The starting design is an antibody Fv modelled against the bacterial UPF0434 protein EPN29_01445.

Target sequence: MKVGPVLLVEDYDAEVISEELLEVLACPKCHTKVEFKEPDRLRCPQCKVVYPIVDGIPVMLIEAAKPE

Starting design: VH: EVQLVESGGGLVQPGGSLRLSCAASGYTISDYIMHWVRQAPGKGLEWVGYNNALNGYTNYNEKFKGRFTISSDKSKNTAYLQMNSLRAEDTAVYYCSRESFPYGFDYWGQGTLVTVSS VL: DIQMTQSPSSLSASVGDRVTITCRASQAISSLLAWYQQKPGKAPKLLIYSASSLQTGVPSRFSGSGSGTDFTLTISSLQPEDFATYYCQEELSTEYTFGQGTKVEIK

The predicted pose of the binder on its target:
């Protein structure tokens, strides 16, 4: 892990988001637990948006949200 | 039809407490974030805070932390703003509003007036 | 900690005028900005979301533009019902900051 101003989630299994990670992920806007949406999205059911997963890394940034 | 109706405003002395209600109809409050926004007479809009009725998470404007508490009751489809240790500068019309991120605050109540006066 | 500054604080205009109101964010907010209209004694009404998208039922003379820190609301031909106060609001943070408002008055 490279030390810097930003911590990145390390490479979890590139084919599947781990169940352990999914249990702790929350929407950056409203803190609702997000749901995995195949193949490469995380859904906030409260905000009704999706966040991308890029190269196995969740992009949990408010500006990355897209309407579902 | 989505509708928000605030109630519970009135005259209260400094140091007093008041609870405002926001009754929602036409949708389920646990499906959207509910905000409280206030407006002092002749002044602009000021965000107070929100409650996530799904999981109980709240967030407040730091200005009000410790004095105001936002909550909800899903069985009554109603949000609440509990205001304690009220001051004259808390005199305002208080609105509830629904957020439809990223589409803004799409529904507003008509507001309820709180007057804090000796 | 995002501050929103509107310009001007007030303006006077005639029916038919083109009106431009600006909003500046203290840091970049992408296009996550909304505009609201408020008439005396009434609740605010959403006009524009995502900087430039027109809310359903809002007349096409209203338009929004900008991204990053500088945003503009334009009324292409002012109508009598447009005399009101206008507010911008950032939607990036979890603090939901409003601008201080711009009052549009009849000249």
């Amino acid at each position: 892990m490279k030390v810097g101003p930003v911590l990145l989630v390390e490479d979890y299994d590139a084919e599947v988001i781990s169940e352990e990670l999914l249990e702790v992920l929350a929407c950056p806007k409203c803190h609702t637990k997000v749901e995995f949406k195949e193949p490469d999205r995380l859904r906030c059911p409260q905000c009704k948006v999706v966040y991308p997963i890029v190269d196995g890394i969740p992009v949990m940034l408010i500006e990355a949200a897209k309407p579902e | 039809e989505v509708q928000l109706v605030e109630s519970g405003g009135g005259l209260v002395q400094p140091g007093g407490s008041l609870r405002l209600s926001c009754a929602a109809s036409g949708y389920t409050i646990s499906d959207y974030i509910m905000h409280w926004v206030r407006q002092a007479p002749g002044k602009g809009l000021e965000w107070v805070g929100y409650n996530n009725a799904l999981n109980g998470y709240t967030n407040y404007n730091e200005k009000f932390k410790g004095r105001f508490t936002i909550s909800s009751d899903k069985s009554k489809n109603t949000a609440y703003l509990q205001m304690n240790s009220l001051r004259a500068e808390d005199t305002a019309v208080y609105y509830c509003s629904r957020e439809s991120f990223p589409y803004g605050f799409d529904y507003w109540g008509q507001g309820t007036l709180v007057t804090v006066s000796s | 900690d995002i501050q929103m500054t509107q310009s001007p604080s007030s303006l006077s205009a005639s029916v038919g005028d083109r009106v431009t109101i600006t909003c500046r964010a203290s840091q970049a907010i992408s296009s996550l900005l909304a505009w609201y209209q408020q008439k005396p004694g009434k609740a605010p009404k959403l006009l524009i979301y995502s900087a430039s998208s027109l809310q359903t039922g809002v007349p096409s003379r209203f338009s929004g533009s900008g991204s990053g820190t500088d945003f503009t609301l334009t009324i292409s031909s002012l109508q009598p019902e447009d005399f009101a106060t206008y507010y911008c609001q950032e939607e990036l943070s979890t603090e939901y900051t409003f601008g201080q408002g711009t009052k549009v008055e009849i000249k």

Numbering is sequential along each chain. Both structures and outcomes are computed, with no affinity measured.

CDR-H1 lies along target Q46 and K48, while CDR-H2 hydrogen-bonds to Q46 and the target loop from K29 to T32. CDR-H3 reaches target C47, V49, I62, A65 and P67. CDR-L3 gathers around target K29 and, with CDR-L1, touches the helical I62 and E63. Each trial edits the best design so far, the incumbent.

Against the starting design, the first trial, VH I33L with F101G, likely wins on binding. In CDR-H1, leucine keeps isoleucine's packing on target C30 and Q46. In CDR-H3, phenylalanine lay across target K29, C47, V49, I62 and A65, whereas glycine only grazes C47. VL E91 and T94 also lose contact with target K29. These losses do not explain the gain, although glycine may relieve strain in the loop. Both edits carry forward.

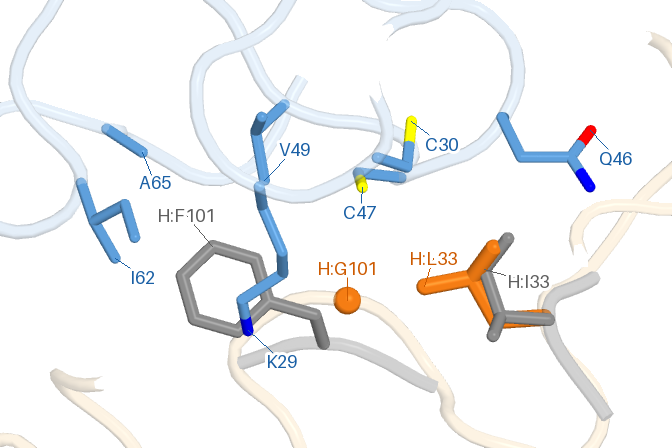
VH F101G and I33L near target K29, C30, Q46, C47, V49, I62 and A65, with old side chains gray, new ones orange and target residues blue. Here and below, any dashes link polar atoms that lie close in one sampled model; only those that persist from model to model count as bonds in the text.

With VH I29F, Y50F and S100A, the binder likely ranks above the incumbent. Removing the hydroxyl at position 50 in CDR-H2 trades a hydrogen bond to the target K29 backbone for packing on C30, whose sulfur may suit an aromatic face. VH F29 loses a faint touch on target Q46, and VH A100 gains one on K48. CDR-H2 also shifts its contacts: L54 packs on target Q46, N55 and Y57 engage C30, and Y57 loses a hydrogen bond to H31. The edits share the credit and are all kept.

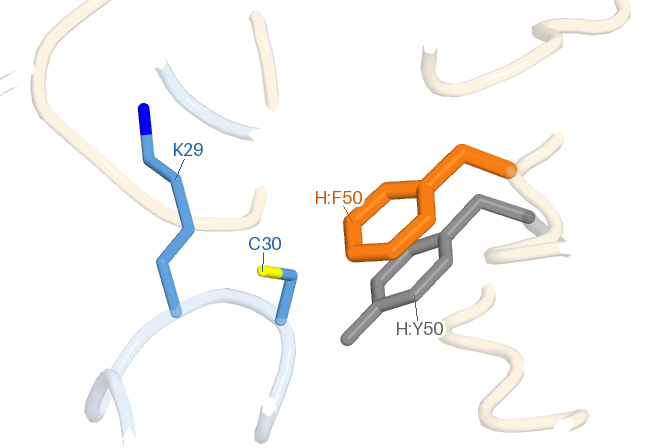
VH Y50F beside target K29 and C30.

On the next prediction, VL L92H would leave binding about the same. This CDR-L3 leucine packs on target I62 and E63 and hydrogen-bonds to K29 through its backbone, while histidine makes no lasting contact. Those interactions therefore seem to contribute little. The incumbent stays.

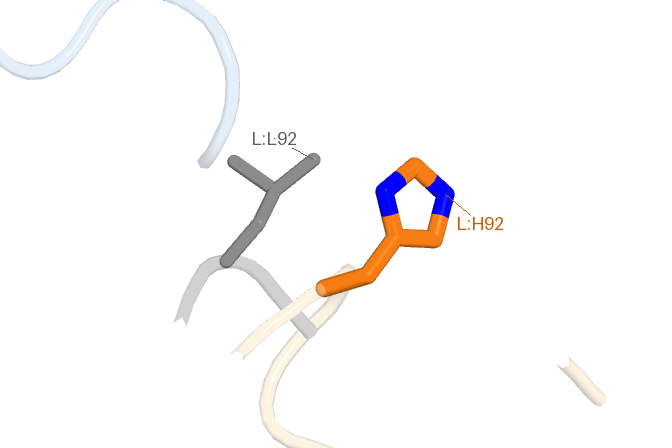
VL L92H, with the old binder laid onto the new pose and no target residue close enough to draw.

Against the incumbent, VH N52K with N55A likely loses on binding by a wide margin. Both CDR-H2 asparagines form hydrogen bonds: N52 to the target C30 backbone and to T32 and Q46, and N55 to the backbone of C30 and H31. A short amide can both donate and accept, which neither lysine nor alanine can reproduce. The variant has no reliable pose, so its contacts cannot be read, and it is discarded.

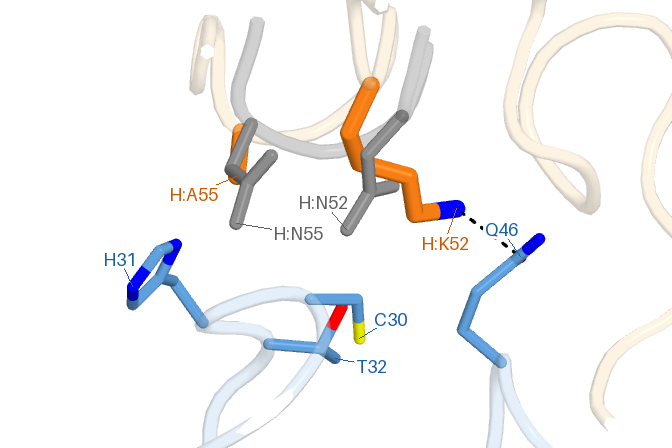
VH N52K and N55A near target C30, H31, T32 and Q46.

With VH N55F alone, the binder likely ranks far below the incumbent. The ring packs on target T32 but cannot replace the hydrogen bonds to the C30 and H31 backbone. This suggests that the exposed edge of the target loop needs a polar partner more than hydrophobic cover. Asparagine is retained.

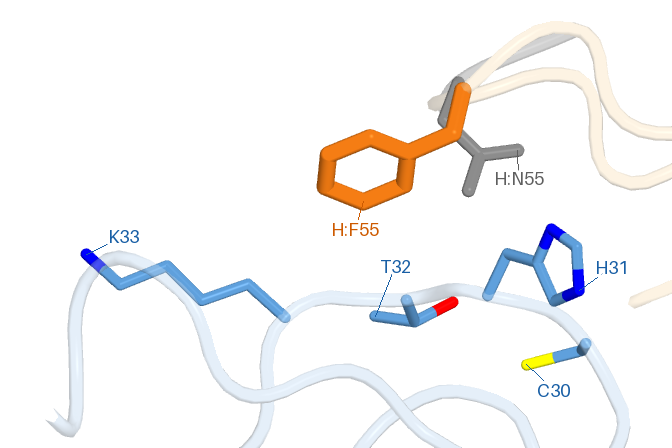
VH N55F beside target C30, H31, T32 and K33.

VL L32F would, as predicted here, make binding stronger. In the incumbent, this CDR-L1 leucine only brushes target A65 and P67. Phenylalanine packs on both, and on V49 and K66. Its broad ring probably covers a largely nonpolar patch that leucine cannot span. This lone edit joins the incumbent.

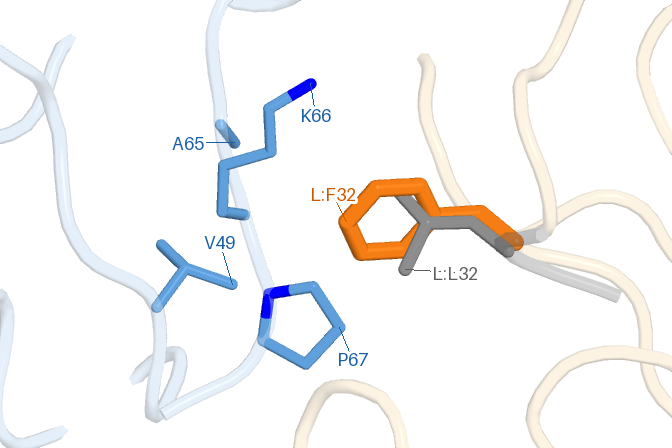
VL L32F beside target V49, A65, K66 and P67.

Against the new incumbent, VH L33I, G101F and P102L together likely lose heavily on binding. VH I33 packs as leucine did. VH F101 recovers its original contacts and adds a backbone hydrogen bond to target C47, while VH L102 covers target V49, A65, K66 and P67 where proline met K48 and P67. However, VL F32 leaves target V49 and A65 and picks up E63, and VH N55 loses its bond to target C30. A bulkier CDR-H3 may compete with VL F32 for the same patch, and losing proline may loosen the loop. None of the edits is kept.

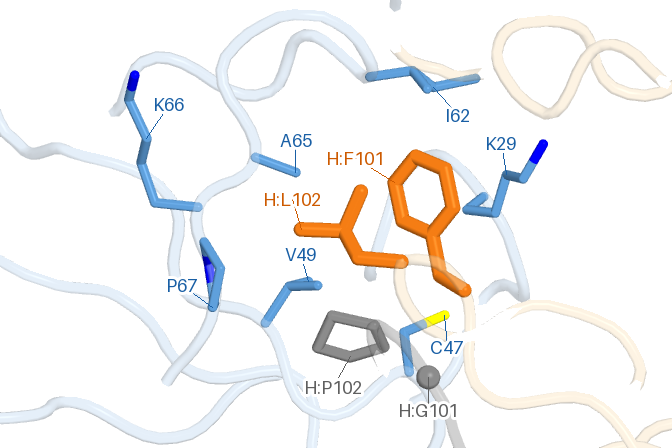
VH G101F and P102L among target K29, C47, V49, I62, A65, K66 and P67.

With VH S30T, the binder likely ranks alongside the incumbent. This CDR-H1 position bonds to target Q46 through its backbone, which threonine does equally well. VL S93 loses its backbone bond to target K29 at no evident cost. Serine stays.

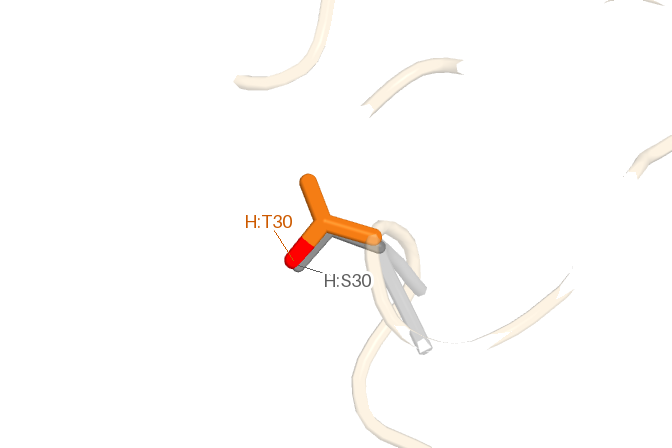
VH S30T, with no target residue close enough to draw.

The prediction for VH N52S with E99S is weaker binding. Serine at 52 keeps the hydrogen bond to target Q46 but loses those to C30 and T32, probably because it is too short to bridge both loops. Position 99 in CDR-H3 exchanges a faint touch on target K29 for one on Q46 and gives up its negative charge. VH S30 also loses its bond to target Q46, and VL S93 and Y96 lose contacts with K29. Either edit could contribute, and both are dropped.

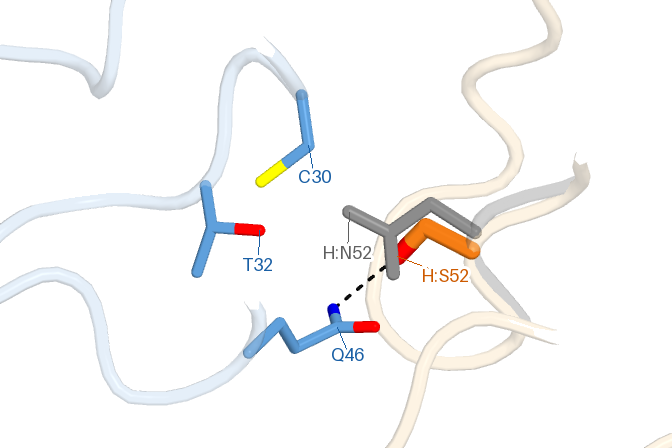
VH N52S near target C30, T32 and Q46.

Against the incumbent, VH S30T with Y32F likely ties on binding. Threonine again preserves the backbone bond to target Q46, and phenylalanine packs on target K48 as tyrosine does. Both CDR-H1 edits spare the atoms that appear to do the work. The incumbent is unchanged.

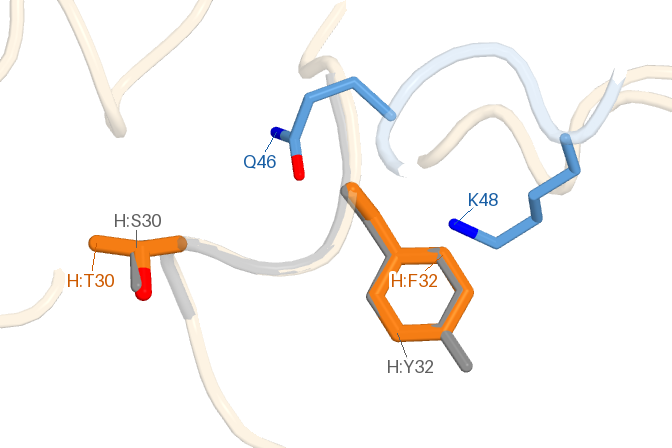
VH Y32F and S30T beside target Q46 and K48.

With VH F50L and A100T, the binder likely ranks far below the incumbent. Leucine no longer holds target C30, suggesting that position 50 needs the reach of a ring. Threonine skims target K48 as alanine did, though its branched side chain could crowd CDR-H3, and VL S93 loses its bond to target K29. The lost packing is a plausible but unisolated cause. Neither edit is kept.

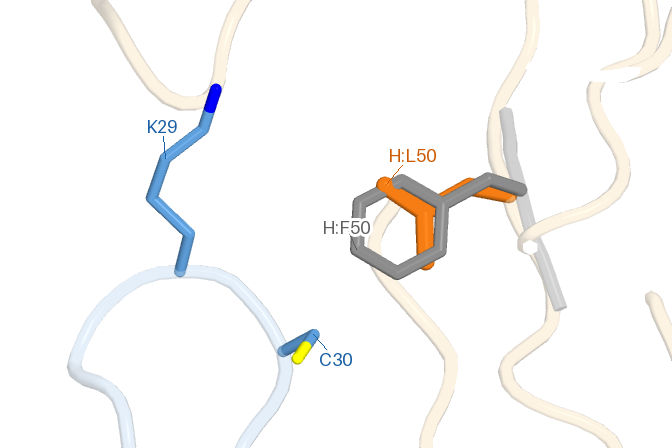
VH F50L near target K29 and C30.

VH Y32F alone is predicted to make binding no different. Either ring packs on target K48, presumably along the lysine's hydrocarbon stem, so the hydroxyl appears dispensable. Tyrosine remains.

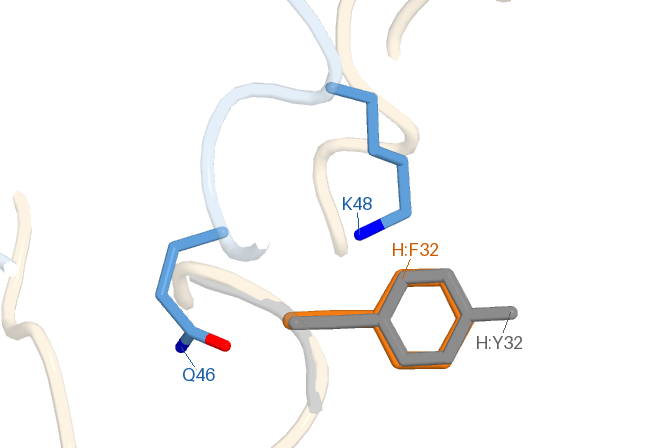
VH Y32F beside target Q46 and K48.

Against the incumbent, VH L33S with N52L likely loses badly on binding. Serine removes most of the side chain that packed on target C30 and Q46. Leucine at 52 resembles asparagine in size but cannot form its hydrogen bonds to target C30, T32 and Q46. Both edits thus affect the bridge between the two target loops, which may be why no dependable pose emerges. Both are discarded.

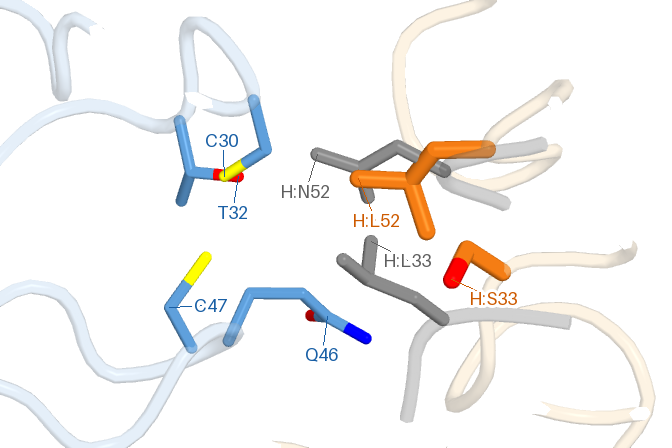
VH N52L and L33S near target C30, T32, Q46 and C47.

With VL F32L and Y96W, the binder likely ranks below the incumbent. Leucine gives up the packing on target V49, A65, K66 and P67, in keeping with the earlier benefit of phenylalanine. In CDR-L3, tryptophan still packs on target K29 but loses tyrosine's hydrogen bond, and VL S93 loses its own bond to that lysine. The reversal at 32 could suffice, leaving tryptophan's effect uncertain. The incumbent stays.

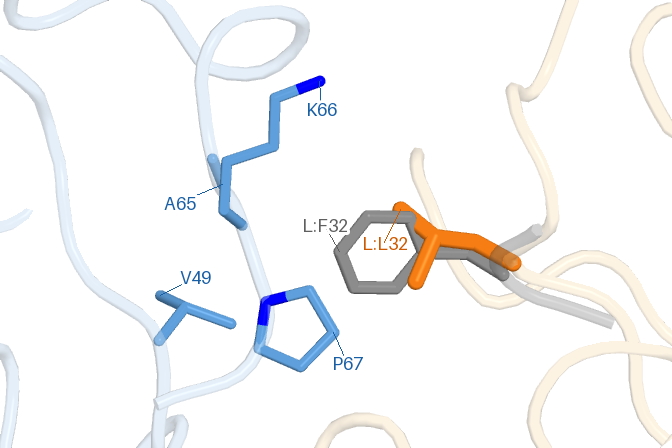
VL F32L near target V49, A65, K66 and P67.

VH F50Y and A100S with VL E91R would, on this prediction, make binding much weaker. VH Y50 again bonds to the target K29 backbone instead of packing on C30, and VH S100 loses the faint touch on target K48. VL R91 keeps its backbone bond to target K29 but replaces a negative charge with a positive one near that lysine. Repulsion, the two reversals or both may be responsible. None carries forward.

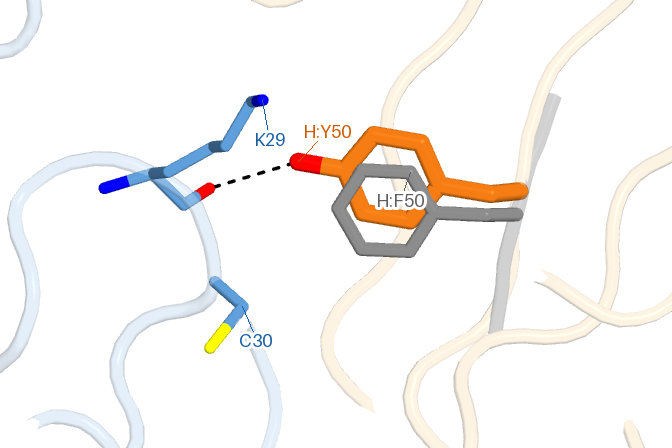
VH F50Y beside target K29 and C30.

The best design overall comes from the sixth trial. It carries VH I29F, I33L, Y50F, S100A and F101G with VL L32F, has a confidently modelled interface, and is predicted to bind far better than the start.

Final design: VH: EVQLVESGGGLVQPGGSLRLSCAASGYTFSDYLMHWVRQAPGKGLEWVGFNNALNGYTNYNEKFKGRFTISSDKSKNTAYLQMNSLRAEDTAVYYCSREAGPYGFDYWGQGTLVTVSS VL: DIQMTQSPSSLSASVGDRVTITCRASQAISSFLAWYQQKPGKAPKLLIYSASSLQTGVPSRFSGSGSGTDFTLTISSLQPEDFATYYCQEELSTEYTFGQGTKVEIK

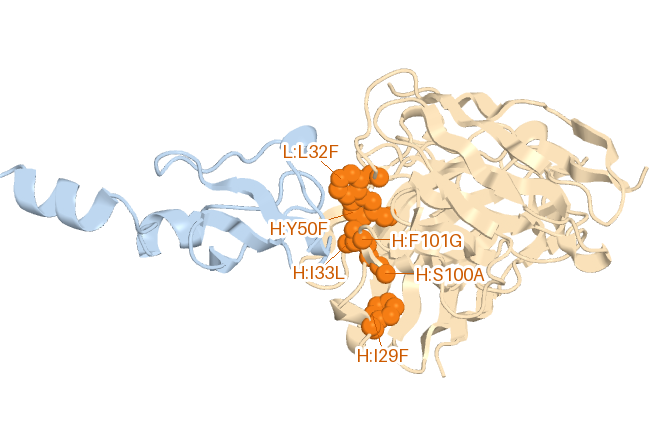
The whole final complex, with the target pale blue, the binder pale orange and side chains that differ from the start as orange spheres.

For this target, the predictions favor short polar side chains along the C30 to T32 loop, with asparagine at VH 55 and probably at VH 52, which also reaches target Q46. They favor phenylalanine at VL 32, covering target V49 and A65 to P67. Less certainly, since these positions change only in combination, they favor leucine at VH 33 and phenylalanine at VH 50 against target C30, a compact A100, G101 and P102 in CDR-H3, and VL E91 and Y96 at target K29. VH 30 accepts serine or threonine, VH 32 tyrosine or phenylalanine, and VL 92 leucine or histidine. The changes to avoid are those that strip CDR-H2 of its hydrogen bonds or shrink the rings at VH 50 and VL 32, and possibly those that add bulk to CDR-H3 or positive charge near target K29.